Design review of an antibody Fv against an SCP2 domain-containing protein

The target is an SCP2 domain-containing protein from Verrucomicrobiota, possibly a single domain of it, with this sequence: MNALETLIAEAATRRLGGAGRVTALTLGTEDVDVTVELDGQPAPVSFRAEGLRWSVQGGDFRLTFAAARCSLPWLHALLQAWAEKTGRTVTFPDELRFLPLKLRLRRAD

The site centres on a largely helical stretch near the target's C-terminus, where leucines lie among charged residues. The binder is an antibody Fv whose heavy and light chains start as: VH: QVQLQQSGAELVRPGTSVKVSCKASGYSSDDYDIEWIKQRPGQGLEWIGVINLGNGKTNYNEKFRVKATLTADKSSSTAYMQLSSLTSDDSAVYFCARDYFQYWGQGTLVTVSA VL: DIVMTQAAPSVPVTPGESVSISCRSSKSVVNDNGNNLLFWFLQRPGQSPQVLIYRADDRYSGVPDRFSGSGSGTAFTLRISRVEAEDVGVYYCMQMLQKPYTFGSGTRLEIK

The two are predicted to dock like this:
Amino acid sequence: MNALETLIAEAATRRLGGAGRVTALTLGTEDVDVTVELDGQPAPVSFRAEGLRWSVQGGDFRLTFAAARCSLPWLHALLQAWAEKTGRTVTFPDELRFLPLKLRLRRAD
Amino acid sequence: QVQLQQSGAELVRPGTSVKVSCKASGYSSDDYDIEWIKQRPGQGLEWIGVINLGNGKTNYNEKFRVKATLTADKSSSTAYMQLSSLTSDDSAVYFCARDYFQYWGQGTLVTVSA
Amino acid sequence: DIVMTQAAPSVPVTPGESVSISCRSSKSVVNDNGNNLLFWFLQRPGQSPQVLIYRADDRYSGVPDRFSGSGSGTAFTLRISRVEAEDVGVYYCMQMLQKPYTFGSGTRLEIK
Repeated sequence: MNALETLIAEAATRRLGGAGRVTALTLGTEDVDVTVELDGQPAPVSFRAEGLRWSVQGGDFRLTFAAARCSLPWLHALLQAWAEKTGRTVTFPDELRFLPLKLRLRRAD
Repeated sequence: QVQLQQSGAELVRPGTSVKVSCKASGYSSDDYDIEWIKQRPGQGLEWIGVINLGNGKTNYNEKFRVKATLTADKSSSTAYMQLSSLTSDDSAVYFCARDYFQYWGQGTLVTVSA
Repeated sequence: DIVMTQAAPSVPVTPGESVSISCRSSKSVVNDNGNNLLFWFLQRPGQSPQVLIYRADDRYSGVPDRFSGSGSGTAFTLRISRVEAEDVGVYYCMQMLQKPYTFGSGTRLEIK
């Protein structure tokens, strides 16, 4: 993992709140692959998001994706329901700490 | 809200050392880099270097590699800059900054006077 | 080191009018993904610098839309429309393409 990928993986692990740990993360310009060791699971769980785009709207940093997948079937189903409910969008208050992502990821038109 | 609090003004003699602190507080962030910047009176800004609070890694502007030493205390979220062998050219306001220069400390005035 | 040049040390302006501040770099500040690693800061009298523009033309959150950045590669401009008294201060450009990060010498905005 490069420095940016390591930073994201550490942040994601903290957001898991002790339920698991991100052990691998590969960030492309439009996609991300994540491997997670979840407590209670005998094997690592993989996630993939595709068609990643960023934008800034009304002071919010927005990440959109076209598709998201998970290797664990029941969690994949929950992920699909969540993606549909959120409109495949994740939103944060915009901060310059997102600059490395803005420089790496493709901007939404 | 993120705040950077710097230590107070220093009046020191040539040939001595001084240590400036920069304490981060407020909403938690995953970015541990603290940048240090020098501003001489009536002059522009110079980047001194950066330290990562999490792992202690540093990168220096070569101009300041001998003059400045950056250290960090992760447990207190505090970065330090020590300036050695002080001369009148070191008289300046020193800023710390975080999150790609989004947040700046209030500055620390260092005055080197014989 | 990349040298950042702000040719005008000061620019006078009448309140309500527009002004442009120029910045040039000694080499391109564009990264491998086509992003201009160019920042603009304002330092008001007695204050710390504050970011206005990043990536050459992206306004930071909360910065009024009368501030706009433009340019690419080695030549950049900060435009301030409808200048107000609170805009008084020194404007710096900075490149973040490569270390050491370097600033322009600053351009002071003066109200006539």

Numbering runs sequentially along each chain and follows no antibody scheme. Every structure here is predicted, and every outcome is inferred from those structures without any measurement.

At the start, heavy CDR3 meets the target between E95 and P100, and light CDR1 meets target L103. Light CDR2 and nearby framework residues cover target L96 and L99 and reach target K102 and R107. Heavy D30 forms a salt bridge with target R14. This design is the current lead until a mutant improves on it.

Carrying heavy Y100P, the Fv is probably a weaker binder than the current lead. The CDR3 tyrosine lies against target L96, R97, L99 and P100, while the proline mutant has no reliable predicted placement. Proline is smaller and restricts the backbone, and either property could be responsible.

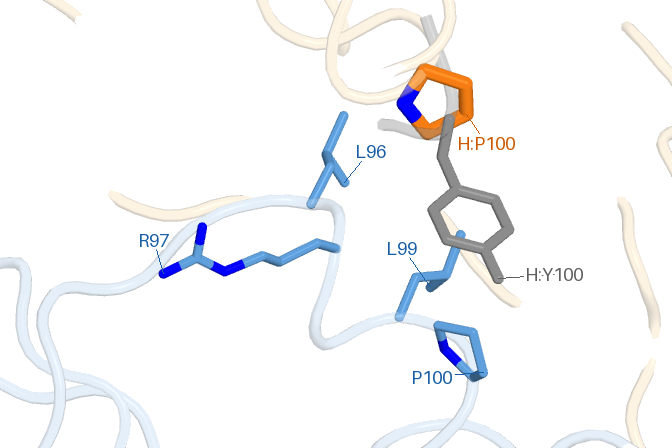
Heavy Y100P beside target L96, R97, L99 and P100, with the old side chain gray, the new one orange and target residues blue. The close-ups each come from a single predicted structure, whose polar contacts are dashed; the description keeps to bonds found in a majority of the models.

If I had to sum up the prediction for light N31D, it would be far better. This CDR1 residue only grazes target L103, as either asparagine or aspartate. Elsewhere, light S61 gains a hydrogen bond to target D94, which may reflect a small shift in how the Fv sits, but the local contacts do not explain the gain. The mutant becomes the current lead.

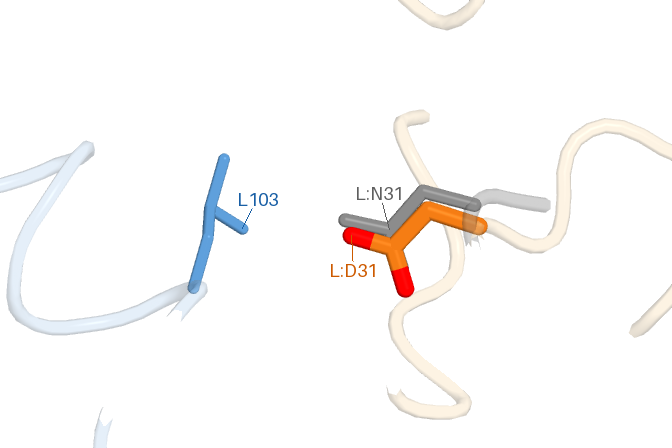
Light N31D beside target L103.

Scoring of light Y54F with light R55P places the pair far below the current lead in predicted binding. Light Y54, a framework residue, rests on target L96, L99 and K102 and hydrogen-bonds to that lysine. Light R55, in CDR2, contacts target W54, L99 and L103. The mutant cannot be placed with confidence, and the missing hydroxyl, the missing arginine or the proline's rigidity could each contribute.

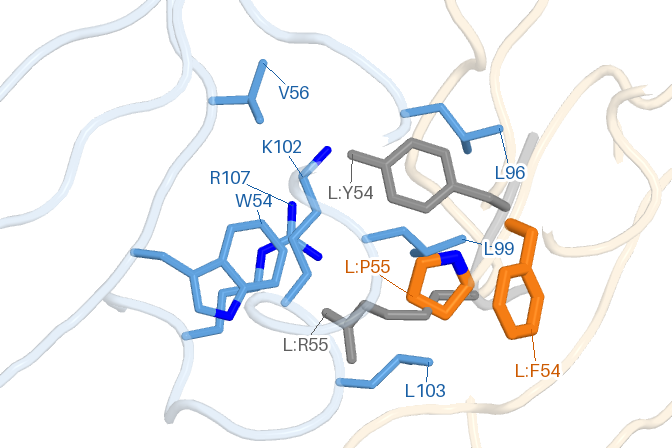
Light Y54F and R55P with target W54, L96, L99, K102, L103 and R107.

With light F39L and light Y54S, the Fv is expected to bind far more weakly than the current lead. Both original rings touch target L99, and the tyrosine also engages target L96 and K102. No dependable bound arrangement emerges. Smaller side chains plausibly leave the leucines poorly covered, though neither mutation can be blamed alone.

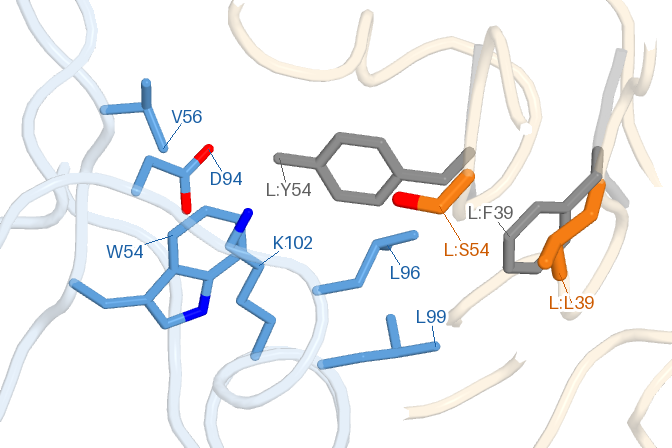
Light F39L and Y54S amid target residues including L96, L99 and K102.

In brief, the computed verdict on heavy Y32F with light Y60L is far better. Heavy position 32, in CDR1, has no consistent target contact before or after. Light position 60, in CDR2, keeps its contact with target L96, and elsewhere heavy Y103 gains a hydrogen bond to target E95. Leucine against leucine may fit more snugly, but the credit cannot be divided. Both mutations join light N31D in the current lead.

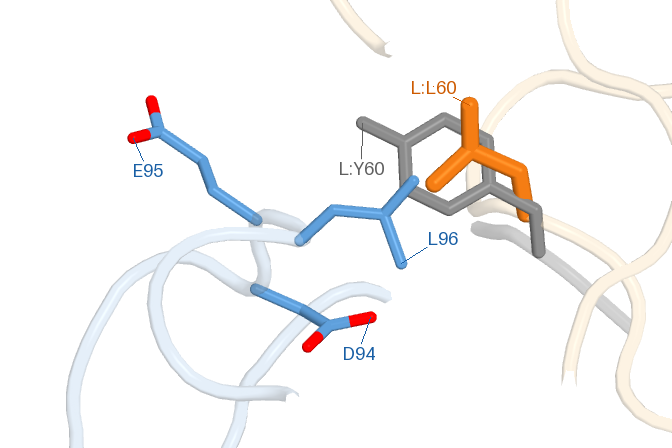
Light Y60L beside target D94, E95 and L96.

Modelled against the target, heavy D33P with heavy Y100P falls far below the current lead. Heavy position 33, in CDR1, makes no lasting contact in either form. The proline at heavy 100 keeps target L96 but gives up R97, L99 and P100. Heavy D99 now meets target R97 and forms a backbone-to-backbone hydrogen bond with it, apparently too little to compensate.

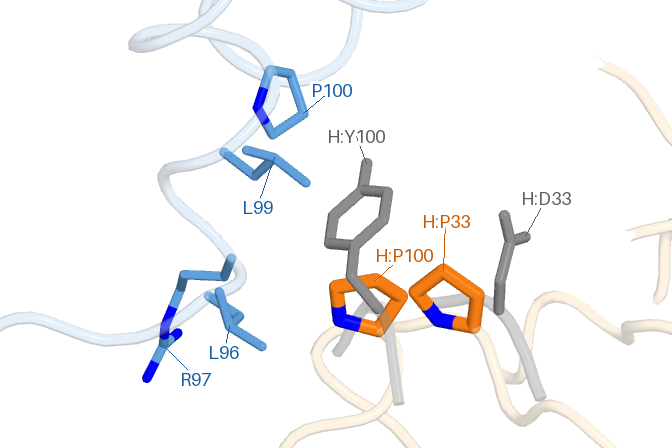
Heavy D33P and Y100P with target L96, R97, L99 and P100.

Carrying heavy S29F and heavy Y100P, the Fv is predicted to be a much weaker binder than the current lead. The CDR1 serine skims target R14, and phenylalanine, for all its bulk, only skims target R14 and R15. The proline holds just target L96 from the tyrosine's patch, although heavy D99 picks up target R97.

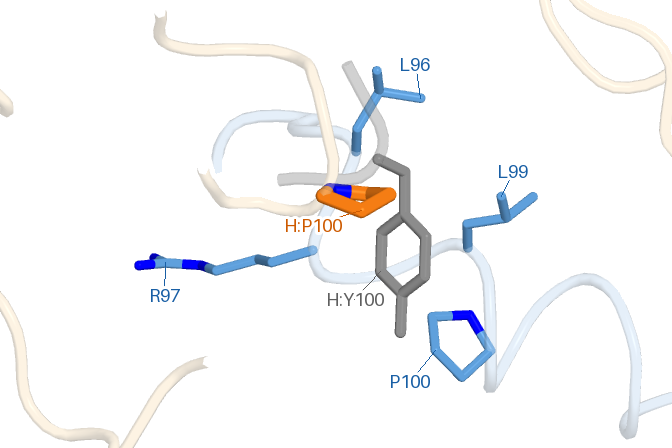
Heavy Y100P beside target L96, R97, L99 and P100.

My summary of the prediction for heavy L53P with heavy Y100P is far worse. Heavy position 53, in CDR2, has no stable contact as leucine or proline. Heavy F32 and D99 both settle against target R97, but nothing replaces the tyrosine's contact with target L99 and P100.

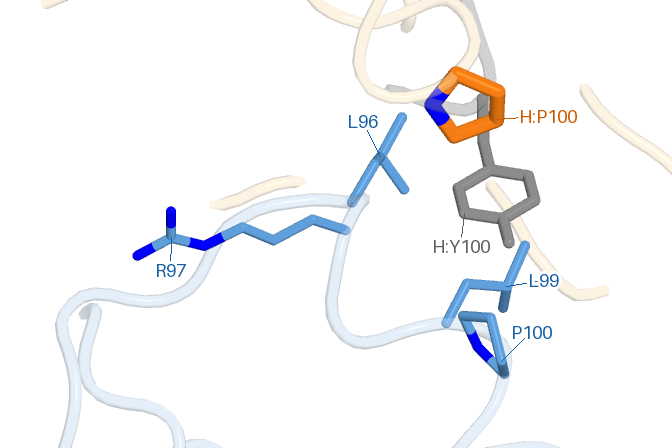
Heavy Y100P with target L96, R97, L99 and P100.

Scoring of heavy Y100P alone, now made on the current lead, places its predicted binding far below that lead. Its contact again shrinks to target L96. This isolates the mutation, which is enough for a large loss by itself, so the paired mutants say little about its partners.

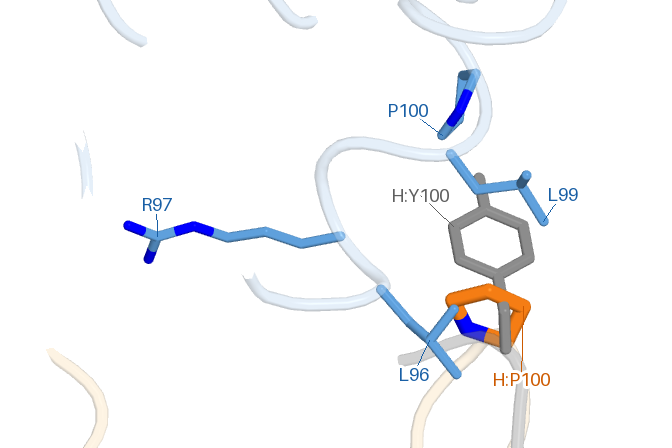
Target L96, R97, L99 and P100 around heavy Y100P.

With light L60R, the Fv is expected to be a far weaker binder than the current lead. The leucine sits against target L96, whereas arginine finds no steady partner. Heavy Y100 also loses target L96 and R97, and heavy D99 no longer lies close to target E95. A long, charged side chain seems to suit this nonpolar spot poorly and to disturb the heavy chain's fit as well.

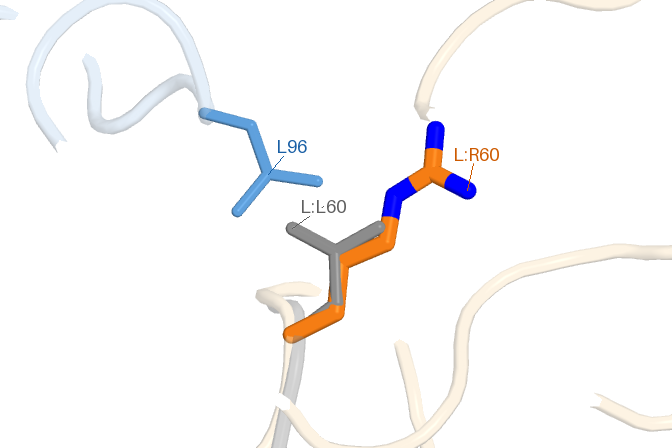
Light L60R beside target L96.

Put briefly, heavy Y100P with light A56G is predicted to be far worse. Light position 56, in CDR2, has no regular contact either way, yet its neighbour light R55 loses target L99. Glycine may loosen that loop, but the proline, again touching only target L96, could account for the outcome unaided.

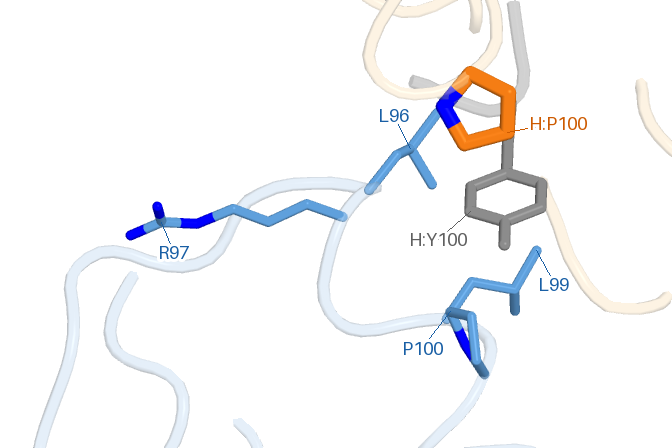
Heavy Y100P near target L96, R97, L99 and P100.

Computed binding for heavy S28T with heavy Y100P lies far below that of the current lead. The CDR1 threonine brushes target R97, where serine had no consistent contact. That is probably a poor exchange for the tyrosine's hold on target R97, L99 and P100.

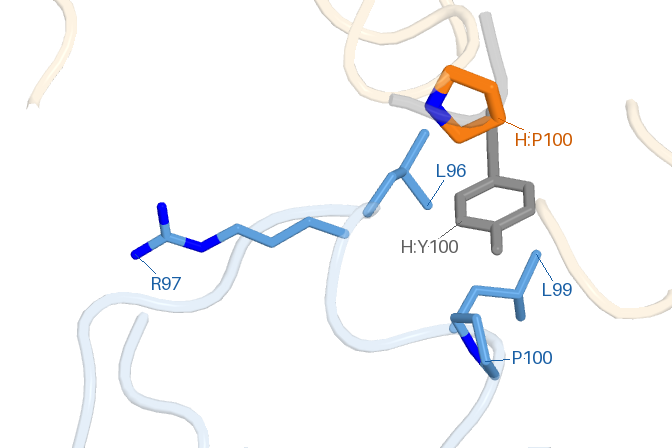
Heavy Y100P shown with target L96, R97, L99 and P100.

Carrying heavy D99S, the Fv is predicted to bind about as well as the current lead. The CDR3 aspartate sits near target E95, another negative charge, while serine is neutral and lightly touches target L96. Removing the apparent repulsion brings no clear benefit, which suggests that it costs little. The current lead keeps its aspartate.

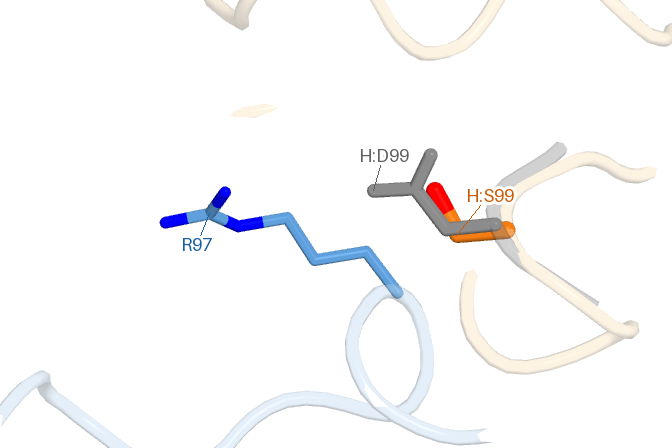
Heavy D99S beside target R97.

If I had to sum up heavy S29Y with light Y54M, the prediction would be far worse. Heavy S29 hardly reaches target R14, whereas light Y54 covers target L96, L99 and K102. The mutant yields no trustworthy complex. Methionine lacks the ring and the hydroxyl that bonds to the lysine, making it the likelier cause, though the added bulk in heavy CDR1 cannot be excluded.

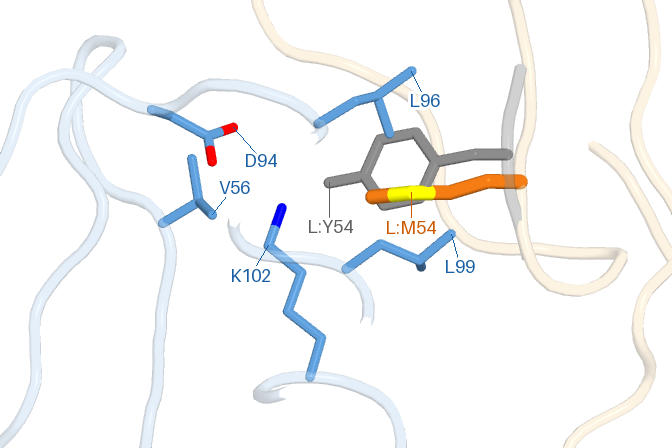
Light Y54M with target V56, D94, L96, L99 and K102.

Scoring of light R55H places it far below the current lead in predicted binding. Although the arginine is near the like charge of target R107, it lies against target W54, L99 and L103. With histidine, the Fv's position on the target becomes uncertain. I infer that arginine's reach over this hydrophobic surface outweighs any repulsion.

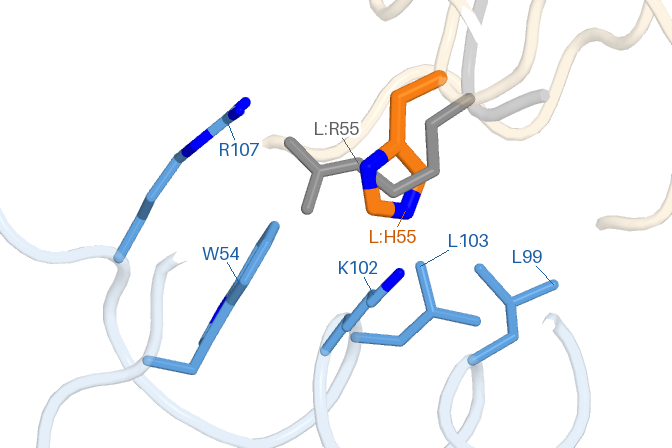
Light R55H with target W54, L99, K102, L103 and R107.

With heavy Y100P and light D57S, the Fv is expected to bind much more weakly than the current lead. Light position 57, in CDR2, has no persistent target contact as either residue. The familiar pattern probably explains the loss: proline retains only target L96, even as heavy D99 comes against target R97.

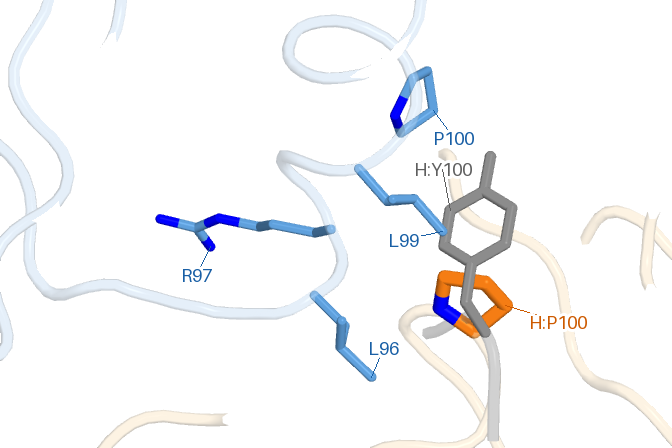
Heavy Y100P alongside target L96, R97, L99 and P100.

The short verdict on heavy D99E with light L60K, as modelled, is far worse. The longer glutamate reaches target L96 and R97 and hydrogen-bonds to the R97 backbone, while remaining near target E95. The lysine gives up the leucine's contact with target L96, and heavy Y103 loses its bond to target E95. The resemblance to light L60R points toward the lysine, although this pair does not isolate it.

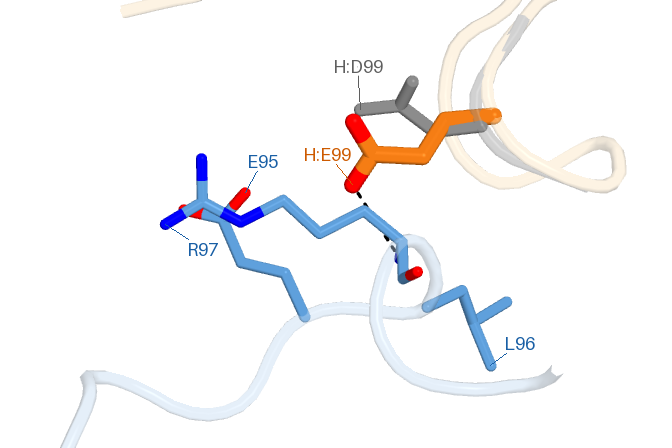
Heavy D99E beside target E95, L96 and R97.

Assessed against the target, heavy Y100R ranks below the current lead in predicted binding. Arginine keeps target L96 and P100 but loses R97 and L99. Elsewhere, heavy D30 gains contact with target A11 and a salt bridge to target R15. The drop is smaller than with proline on the same lead, perhaps because a long side chain replaces part of the ring's surface.

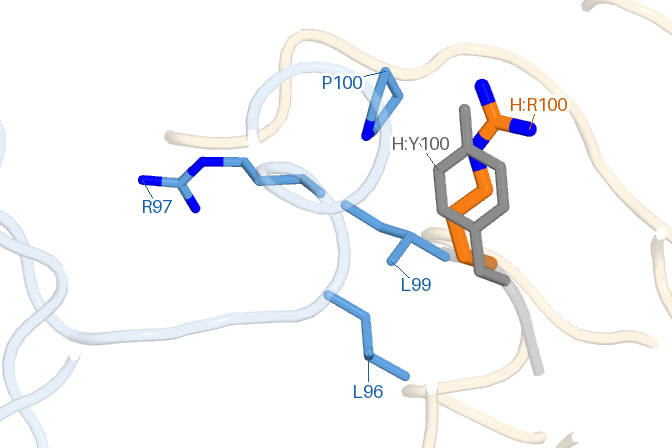
Heavy Y100R beside target L96, R97, L99 and P100.

The best design overall carries light N31D, heavy Y32F and light Y60L. It is predicted to bind far better than the starting Fv, with moderate confidence in the modelled interface. Its sequence is: VH: QVQLQQSGAELVRPGTSVKVSCKASGYSSDDFDIEWIKQRPGQGLEWIGVINLGNGKTNYNEKFRVKATLTADKSSSTAYMQLSSLTSDDSAVYFCARDYFQYWGQGTLVTVSA VL: DIVMTQAAPSVPVTPGESVSISCRSSKSVVDDNGNNLLFWFLQRPGQSPQVLIYRADDRLSGVPDRFSGSGSGTAFTLRISRVEAEDVGVYYCMQMLQKPYTFGSGTRLEIK

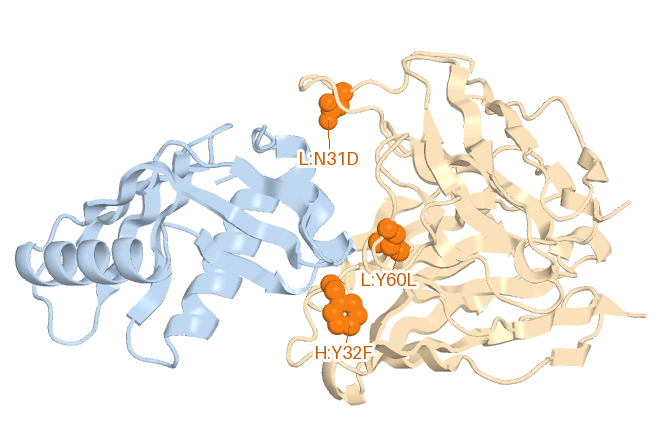
The whole final complex, with the target pale blue, the binder pale orange and side chains that differ from the start as orange spheres.

The predictions favor a binder that covers target L96, L99 and L103 with broad, largely nonpolar surfaces. That means tyrosine at heavy 100, the long arginine at light 55, and a hydrophobic residue such as leucine at light 60. Light Y54 and F39 also look worth keeping aromatic, though each is changed only alongside another mutation.

Polar contacts surround this core. Heavy Q102 hydrogen-bonds to the backbone of target L96, and light N33 and N35 to that of target L103. Light D58 pairs with target R107, while light S61 and heavy Y103 bond to target D94 and E95 respectively. Aspartate is favored at light 31 despite its slight contact, and heavy 99 tolerates serine.

The predictions argue against proline or arginine at heavy 100, positive charge at light 60, and shortening light R55. A nearby like charge is not sufficient reason to replace a residue here, especially when that side chain also covers the target's leucines.